# Shaping a minibinder against Peroxiredoxin-like 2A

The target is Peroxiredoxin-like 2A from Mortierellaceae: MTDQHAQHYTAIKDVVLTDFLDKEPETTFKASDIWKDQPAIVVVIRRPGCPFCREEVRIIDDHRELIEKEMGFRIVVVLHEKLGAATFKHDYWNGGETYFDKSKGFYKALGGGKLSWASIDQLIRPSLWFNTLRNLRSGVRGNLLVGEGRIFGGLYIVRKGDEGVAYKFEETVLGNLAPISKILEVCSQVSGVNLKDAEVQRAKRQEAQVQERADAAAKAGQTECDGDVCALPPSKL

The starting design is a 79-residue minibinder: DEEERERMRRIMRRLLERAREALRRVRERRRRGDDDDDDEEDEFDLLFAAQVANIFDFYGSDYVPDEGEFVEEFEEVLR

Modelled complex:
Amino acid sequence: MTDQHAQHYTAIKDVVLTDFLDKEPETTFKASDIWKDQPAIVVVIRRPGCPFCREEVRIIDDHRELIEKEMGFRIVVVLHEKLGAATFKHDYWNGGETYFDKSKGFYKALGGGKLSWASIDQLIRPSLWFNTLRNLRSGVRGNLLVGEGRIFGGLYIVRKGDEGVAYKFEETVLGNLAPISKILEVCSQVSGVNLKDAEVQRAKRQEAQVQERADAAAKAGQTECDGDVCALPPSKL
Amino acid sequence: DEEERERMRRIMRRLLERAREALRRVRERRRRGDDDDDDEEDEFDLLFAAQVANIFDFYGSDYVPDEGEFVEEFEEVLR
């Protein structure tokens, strides 16, 4: 393990997070509790209303079964503002784990000990225009009502226990997202699960779920028998 | 300082006006009925409005008047 990986882990392991959406009264815990028993992805979003942040979690959610069930990861979103968090969690993150980073500890860790502030030059970058076009075509909407949008976020992939950080993505251009292919590659390496094998197992689970729904539908549409011949339920597509 | 802030507010008002005009053009084209050319014009106008929204997100409400109305208009068009 390199000194840089140890420094990245030391910077995040003791960050205190608040569960304020699923707990009343709200509770706090150490970030290391997230990956105590399994590896984790920590998505550090700029703000709940950010269209790029919403797009990012939608992309990750599209691969959630593969990442969580086949590769054994826990996926957590971290935000630094409470306003808009419930909407983000429920409407864009499909109810997934979403925690408040009051100290902005993850954000400071991404910036090497200090918050990484976007500067005005972001607005003239061609890559922002491409990111905006990509987002527009994605159909994922944002809003302008909530929060500080200038503190860069990022993403961590953290090994189980105290083994450290496997991957860190730092946002340096508004709207740049950690590539999903890279996320899946790192998750495969950390879990030891081959991506091809994981895709096969996911497909088998989906086939089983389809069969279960078909069996439930057949049971609900009982066949009626007349002597030796059963009337089949009406054909449905 | 304060003079620079006032200059930025003037710029933001102009951008807001142009972004709202772009959204109005999209709504007008959709109301009239469509061909494939309208889709490309809609995309350009929506991209411009989205980029103005990114600028507003960067500078915040201290510089942007009536941002709530713009957000509502944009959300309506994107539906």

The site on the target has a helical part and a loop part. The helical face is mostly hydrophobic, with I120, L123, L128, W129, L133 and L136 around the polar T132. Beside it, a loop runs from R141 to L145. The target arginines R47, R137 and R150 add positive charge.

Helix 2 of the starting binder lies along the helical face, while helix 3 meets the loop. Each round mutates the working design, meaning the best so far, and is judged against it. All structures and outcomes here come from computation rather than laboratory measurement.

## Helix 2 and the helical face

Round 1 makes E43H/L47S in helix 2, and the variant is predicted to bind worse. Binder E43 starts with a salt bridge to target R137, and L47 rests against target W129, T132 and L133. Histidine lacks the negative charge and serine offers little hydrophobic surface, so either could be responsible. The variant cannot be reliably placed on the target, and both mutations are dropped.

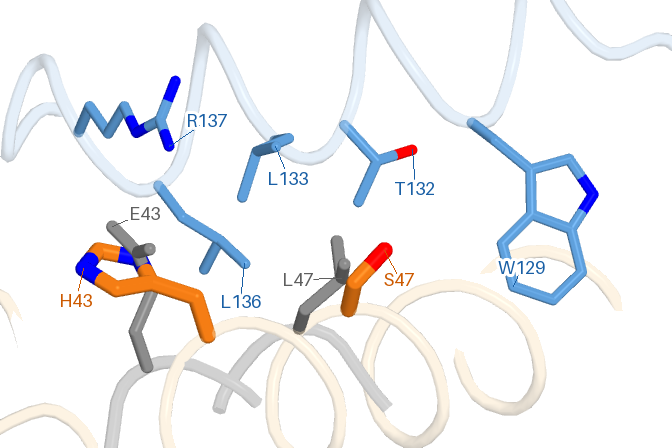
E43H/L47S near target W129, L133 and R137, with old side chains gray, new ones orange and target residues blue. These views use one predicted model apiece and draw its polar contacts as dashes; the description keeps to bonds found in a majority of the models.

With Q51V/F56Y in round 2, predicted affinity decreases. Binder Q51 touches target L128 and W129 and hydrogen-bonds to T132, which a valine side chain cannot do. Binder F56, also in helix 2, has no consistent partner on the target. Losing the hydrogen bond may contribute, but no dependable model of the complex shows this. The starting design stays.

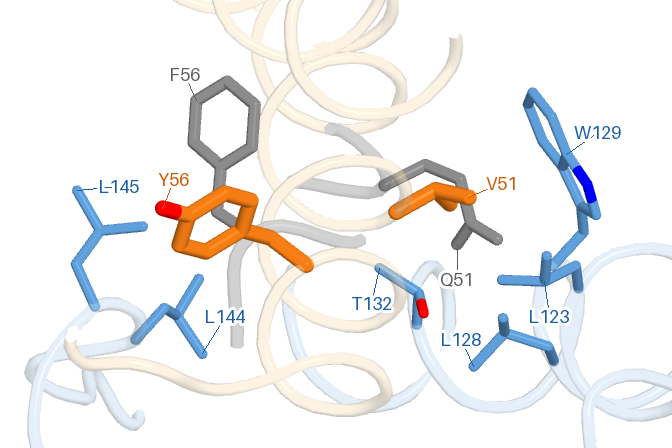
Q51V/F56Y with target L128, W129, T132 and L144.

Round 3 combines I55M/D57N/F58W/E75Q and ranks worse. In the working design, I55 meets target L123, D57 pairs with target R47, and F58 sits among target A118, S119, I120, L123 and R150. E75, in helix 3, only grazes the target loop. Neutralizing the aspartate or enlarging the ring could disturb this patch, though the variant's placement is uncertain. Nothing is kept.

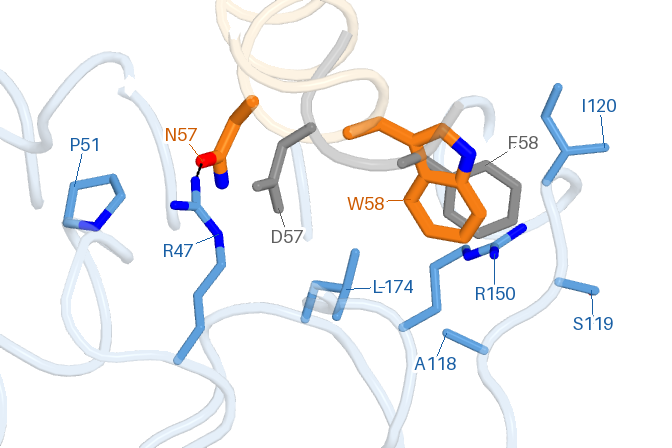
D57N/F58W beside target R47, I120 and R150.

## Helix 3 and the target loop

Round 4 introduces A53L/V71Y, and predicted affinity is far higher. In helix 3, V71 touches target L144, whereas Y71 lies along target G142, N143 and L145 and hydrogen-bonds to the G142 backbone. In helix 2, L53 only brushes target L144, which alanine contacted. Binder D57 and E67 pick up target L144 and L145 respectively, while F70 leaves L144 and Q51 loses its bond to target T132.

Tyrosine suits a loop, because its ring covers surface while its hydroxyl can reach backbone groups that a helix would tie up. That makes Y71 a plausible contributor, although neither mutation is tested alone. Both enter the working design.

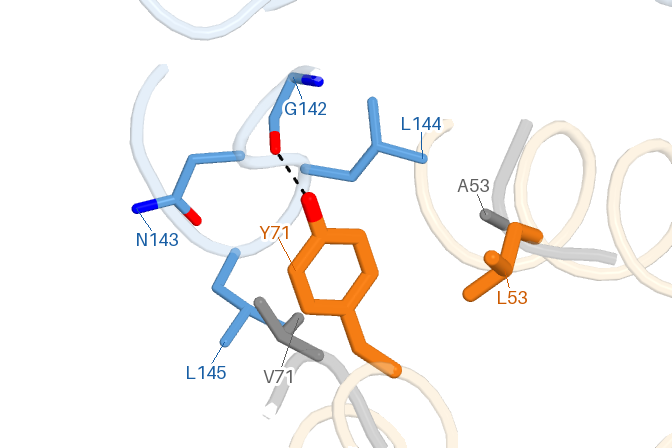
A53L/V71Y with target G142, N143, L144 and L145.

E43Y/L78W, in round 5, is predicted to be very damaging. Tyrosine cannot preserve the salt bridge from binder E43 to target R137. Near the end of helix 3, tryptophan may be too bulky where L78 leans on target R141. No reliable bound arrangement emerges to separate these possibilities, and the pair is discarded.

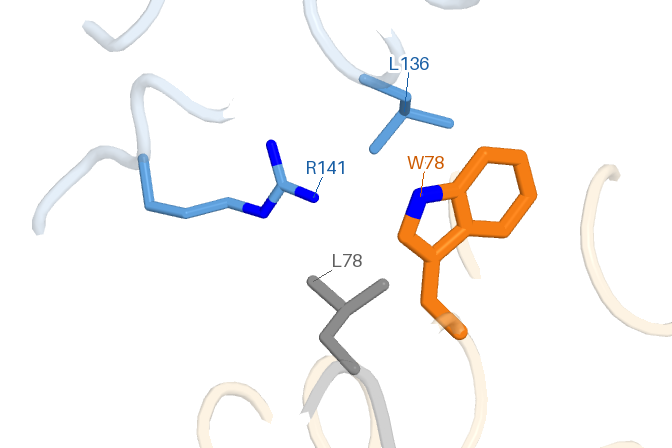
L78W near target L136 and R141.

## The middle of helix 2

Round 6 tries E43D/Q51M/D57M/E67F, which is predicted to bind worse. The shorter D43 loses the salt bridge to target R137, and the uncharged M57 loses the one to target R47. M51 retains target W129 but gives up L128 and the bond that Q51 now makes to the target's L123 backbone. F67 meets target L144 in place of L145. The binder shifts, gaining some hydrophobic contacts and losing others. The missing polar interactions are a likely cost, and the working design stands.

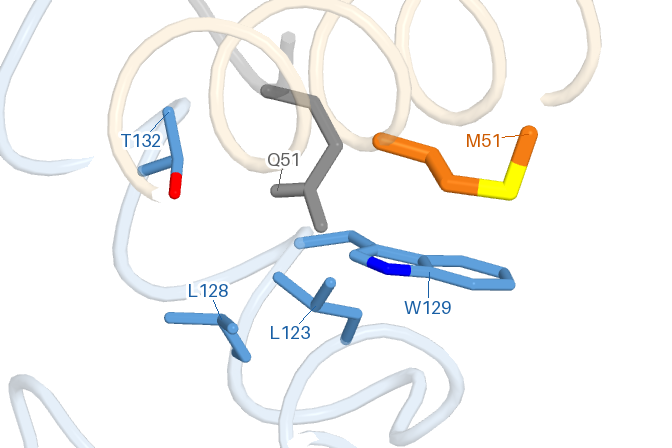
Q51M among target L123, L128, W129 and T132.

Round 7 tries Q51A/N54Q/F58Y/G68Q, and predicted affinity increases. A51 keeps only the contact with target W129. The longer Q54 preserves the hydrogen bond to target T132 and also reaches L128. Y58 retains most of the phenylalanine's neighbors and adds a bond to the backbone of target I120. In helix 3, where glycine hardly reached the target, Q68 bonds to the backbone of target G142 and L144 and rests on L145.

The binder also shifts, bringing L47 to target F130 and A50 to target W129. The smaller A51 may permit this movement while the new backbone bonds secure it, but credit belongs to the set. All four mutations carry forward.

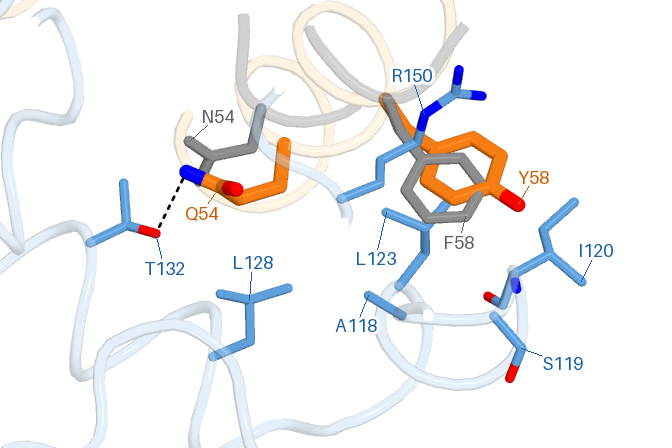
N54Q/F58Y with target I120, L123, L128 and T132.

In round 8, A51F/Y58F/Y59F/F74L ranks far worse. Phenylalanine puts a large ring where A51 adjoins target W129, and Y58F removes the hydroxyl available to the target's I120 backbone. Binder Y59 has only a glancing contact with I120, while F74 in helix 3 touches target L133 and L136. Crowding and a lost bond are reasonable guesses, since the variant has no trustworthy modelled position. The set is rejected.

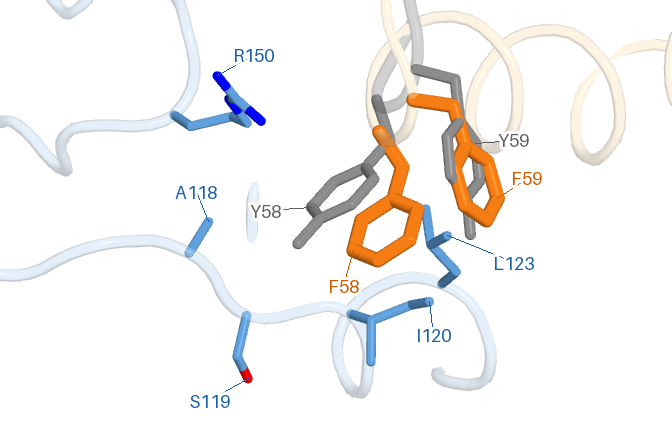
Y58F/Y59F, laid onto the earlier design's pose, near target I120, L123 and R150.

Round 9 brings L46V/A50S, and predicted affinity decreases sharply. Binder L46 touches target L133, and A50 nestles against target W129, T132 and L133. Valine is shorter than leucine and less favorable in a helix, while serine brings a hydroxyl into largely nonpolar surroundings. Either could matter, though the new contacts cannot be established. Neither is retained.

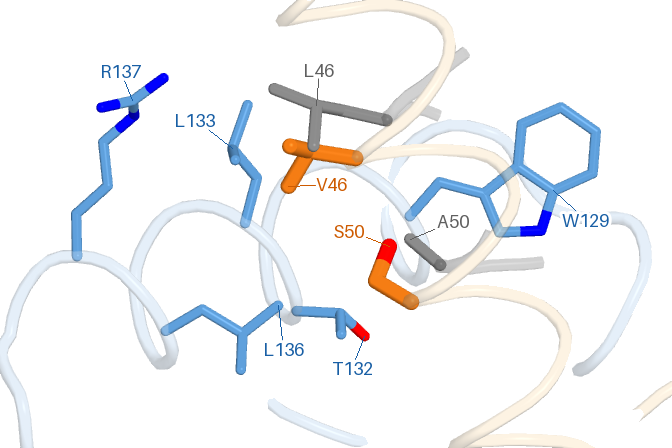
L46V/A50S facing target W129, T132 and L133.

## Around target T132 and L136

Round 10 changes helix 3 with F74L/E75V, a pair predicted to be advantageous. L74 keeps target L136 but lets go of L133, and V75 stays against target R141 without the glutamate's salt bridge. Binder L46, A50 and Y71 also lose contacts, so the contacts do not explain the gain. Both mutations join the working design. F74L also appears in round 8, a reminder that a group's result is no verdict on each member.

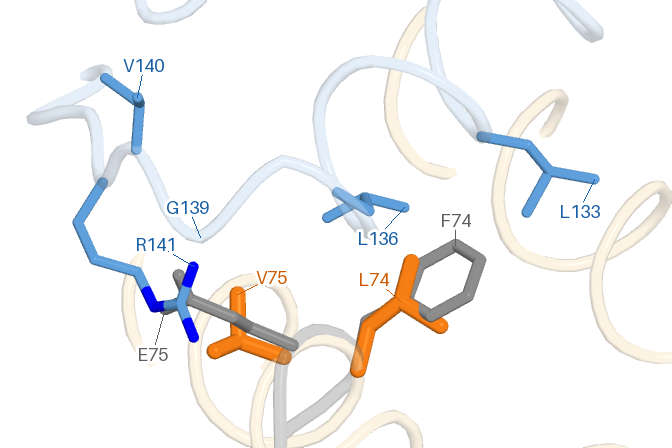
F74L/E75V near target L133, L136 and R141.

The A51M/Y71F variant of round 11 is predicted to bind far worse. M51 touches target W129, as alanine does. F71 keeps target L136 and meets R141, but loses G142 and L144, including the G142 backbone bond. Binder Q68 also loses its bond to target L144 and its contact with L145. Hydrophobic gains elsewhere do not compensate. The tyrosine hydroxyl may help align helix 3 on the loop, although methionine could share the blame. A51 and Y71 stay.

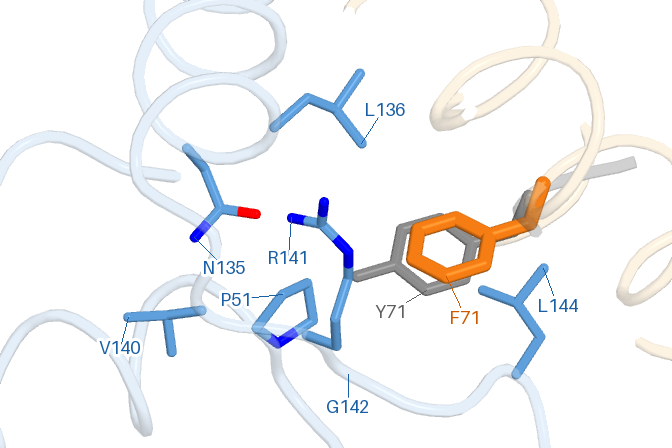
Y71F beside target L136, R141, G142 and L144.

For A51V/L53P in round 12, predicted affinity is far lower. Binder L53 only skims target T132 and L144, but proline lacks the backbone NH that a helix needs and may distort helix 2. Valine adds branched bulk where A51 meets target W129. The modelled complex is too uncertain to confirm either idea, and the pair is set aside.

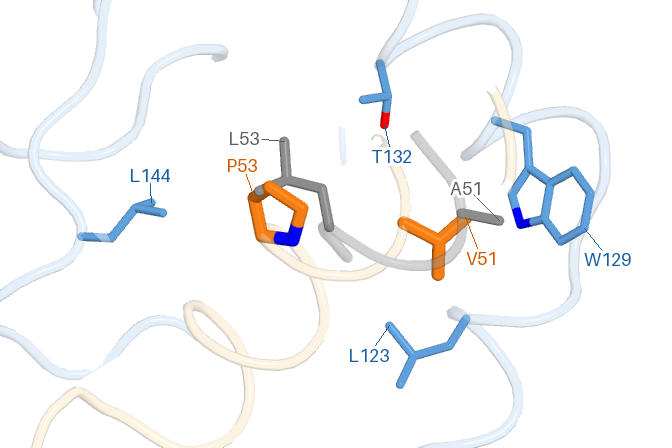
A51V/L53P with target W129, T132 and L144.

Round 13 makes Q54V/Y71I and ranks far worse. Binder Q54 hydrogen-bonds to target T132, and Y71 to the backbone of target G142. Both replacements are shorter and nonpolar, so each helix probably loses an anchor. No convincing placement is found, and the working design is unchanged.

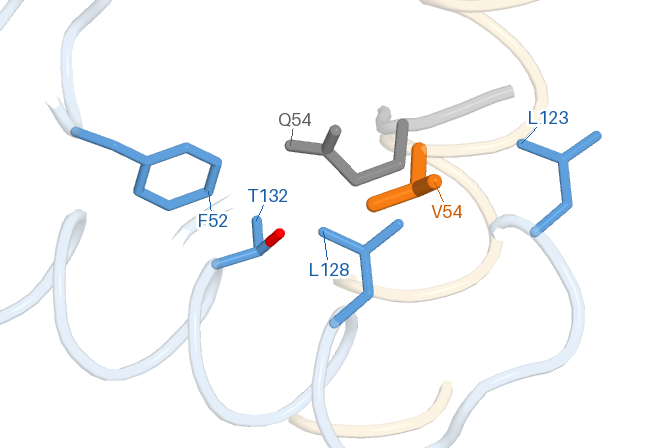
Q54V near target F52, L123, L128 and T132.

## Along the length of helix 2

Round 14 restores two starting residues through Q54N/Y58F, and predicted affinity is lower. Like glutamine, N54 touches target L128 and bonds to T132. F58 keeps target S119, I120, L123 and R150 as neighbors but lacks the I120 backbone bond. That difference suggests the hydroxyl is useful, though an effect of shortening residue 54 cannot be excluded. Q54 and Y58 remain.

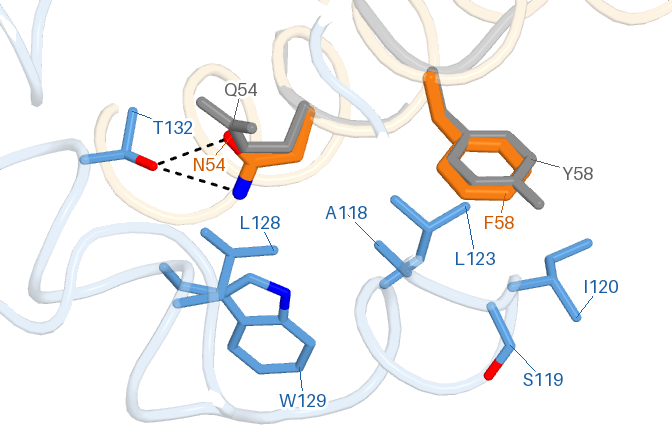
Q54N/Y58F with target I120, L123, L128 and T132.

L47Y/Y71R, in round 15, is predicted to be strongly damaging. Y47 keeps the leucine's contacts with target W129 and F130 and adds L133. On helix 3, R71 holds only target L136, losing G142 and L144, and binder Q68 again loses its L144 bond and L145 contact. A new salt bridge from binder E72 to target R141 does not rescue the variant, which is dropped. The resemblance to round 11 points to a loosened hold on the loop.

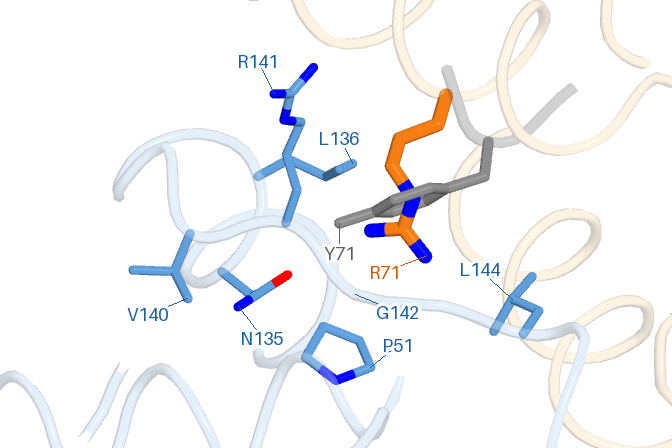
Y71R near target L136, R141, G142 and L144.

Round 16 tests L47K/Q54L, which is predicted to bind much worse. Lysine brings a charge to where L47 covers target W129 and F130, and leucine cannot reproduce the bond from Q54 to target T132. Both seem poorly matched to their surroundings, but without a reliable structure this remains an inference. Neither is adopted.

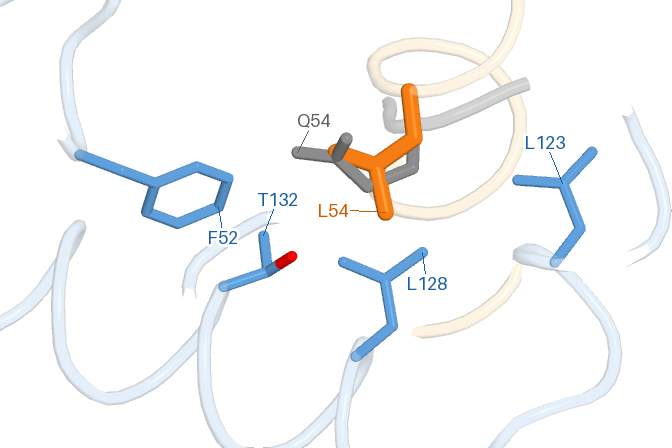
Q54L among target F52, L123, L128 and T132.

With L47S/A50R/Y58K/L74F in round 17, predicted affinity decreases greatly. Serine shrinks the side chain facing target W129 and F130, and arginine needs far more room than A50 does against target T132. Lysine replaces a ring with a positive charge near target R150, where repulsion is plausible. F74 restores the starting residue by target L136. The variant's binding geometry is unresolved, and the set is discarded.

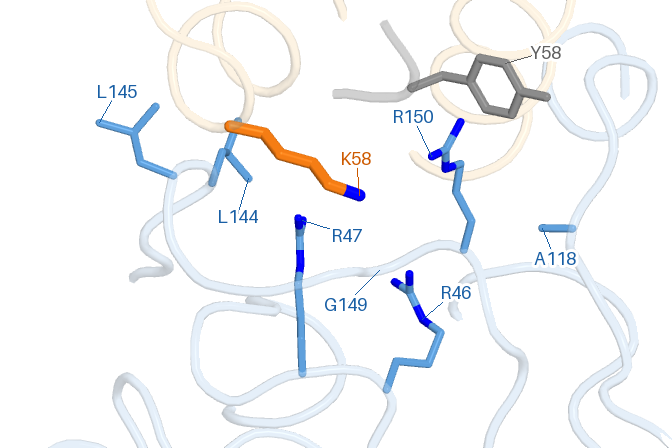
Y58K, laid onto the earlier design's pose, near target R47, A118 and R150.

## The rim near target L144

Round 18 makes D62E/E67A, which is predicted to be tolerated and ranks about the same. Binder residue 62 lies in a loop and makes no lasting target contact with either side chain. A67 mostly loses the glutamate's contact with target L144, while binder L46 regains target L133. These side chains appear to matter little, and the working design is retained.

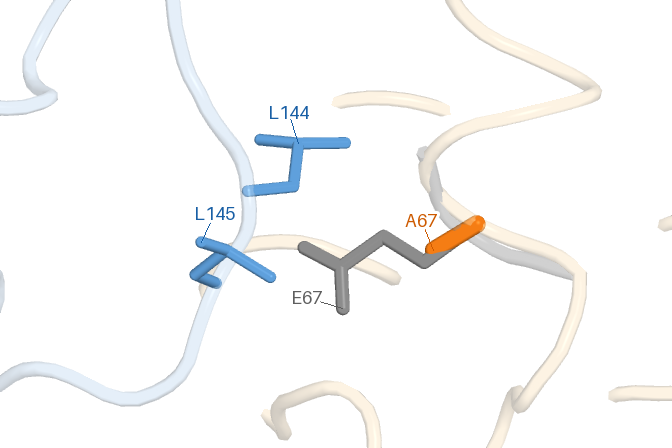
E67A beside target L144 and L145.

## The whole interface

The best design overall comes from round 10 and is predicted to bind far better than the start. It carries A53L/V71Y, Q51A/N54Q/F58Y/G68Q and F74L/E75V.

Its sequence is: DEEERERMRRIMRRLLERAREALRRVRERRRRGDDDDDDEEDEFDLLFAAAVLQIFDYYGSDYVPDEQEFYEELVEVLR

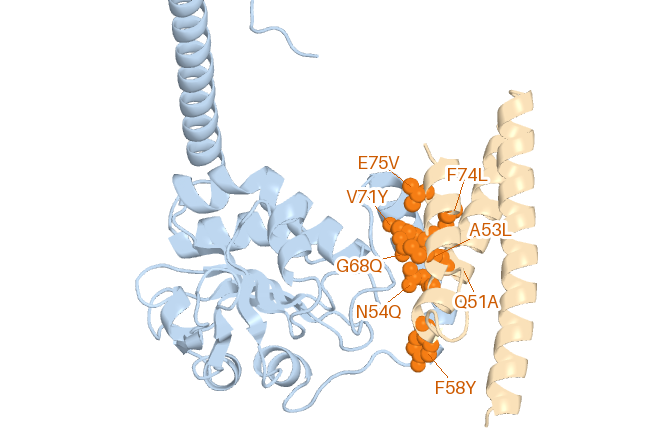
The final complex, with the target pale blue, the binder pale orange and side chains that differ from the start as orange spheres.

Against this target, the predictions favor hydrophobic contact reinforced by hydrogen bonds, especially to the target's backbone. On helix 3, this means tyrosine at 71 and glutamine at 68 for the target loop at G142 and L144, with the aliphatic L74, V75 and L78 against target L136, R137 and R141. On helix 2, it means tyrosine at 58 for the backbone of target I120, an amide at 54 for target T132, and the nonpolar L47 and I55 against target W129 and L123. Alanine appears to suit binder positions 50 and 51, while the acidic E43 and D57 pair with target R137 and R47.

The predictions disfavor variants that remove either tyrosine's hydroxyl, enlarge those alanines, make position 54 nonpolar, break the salt bridges at 43 or 57, put serine or lysine at 47, or place proline within helix 2. Because every round changes several residues at once, these preferences are inferred, and they are firmest where different combinations agree.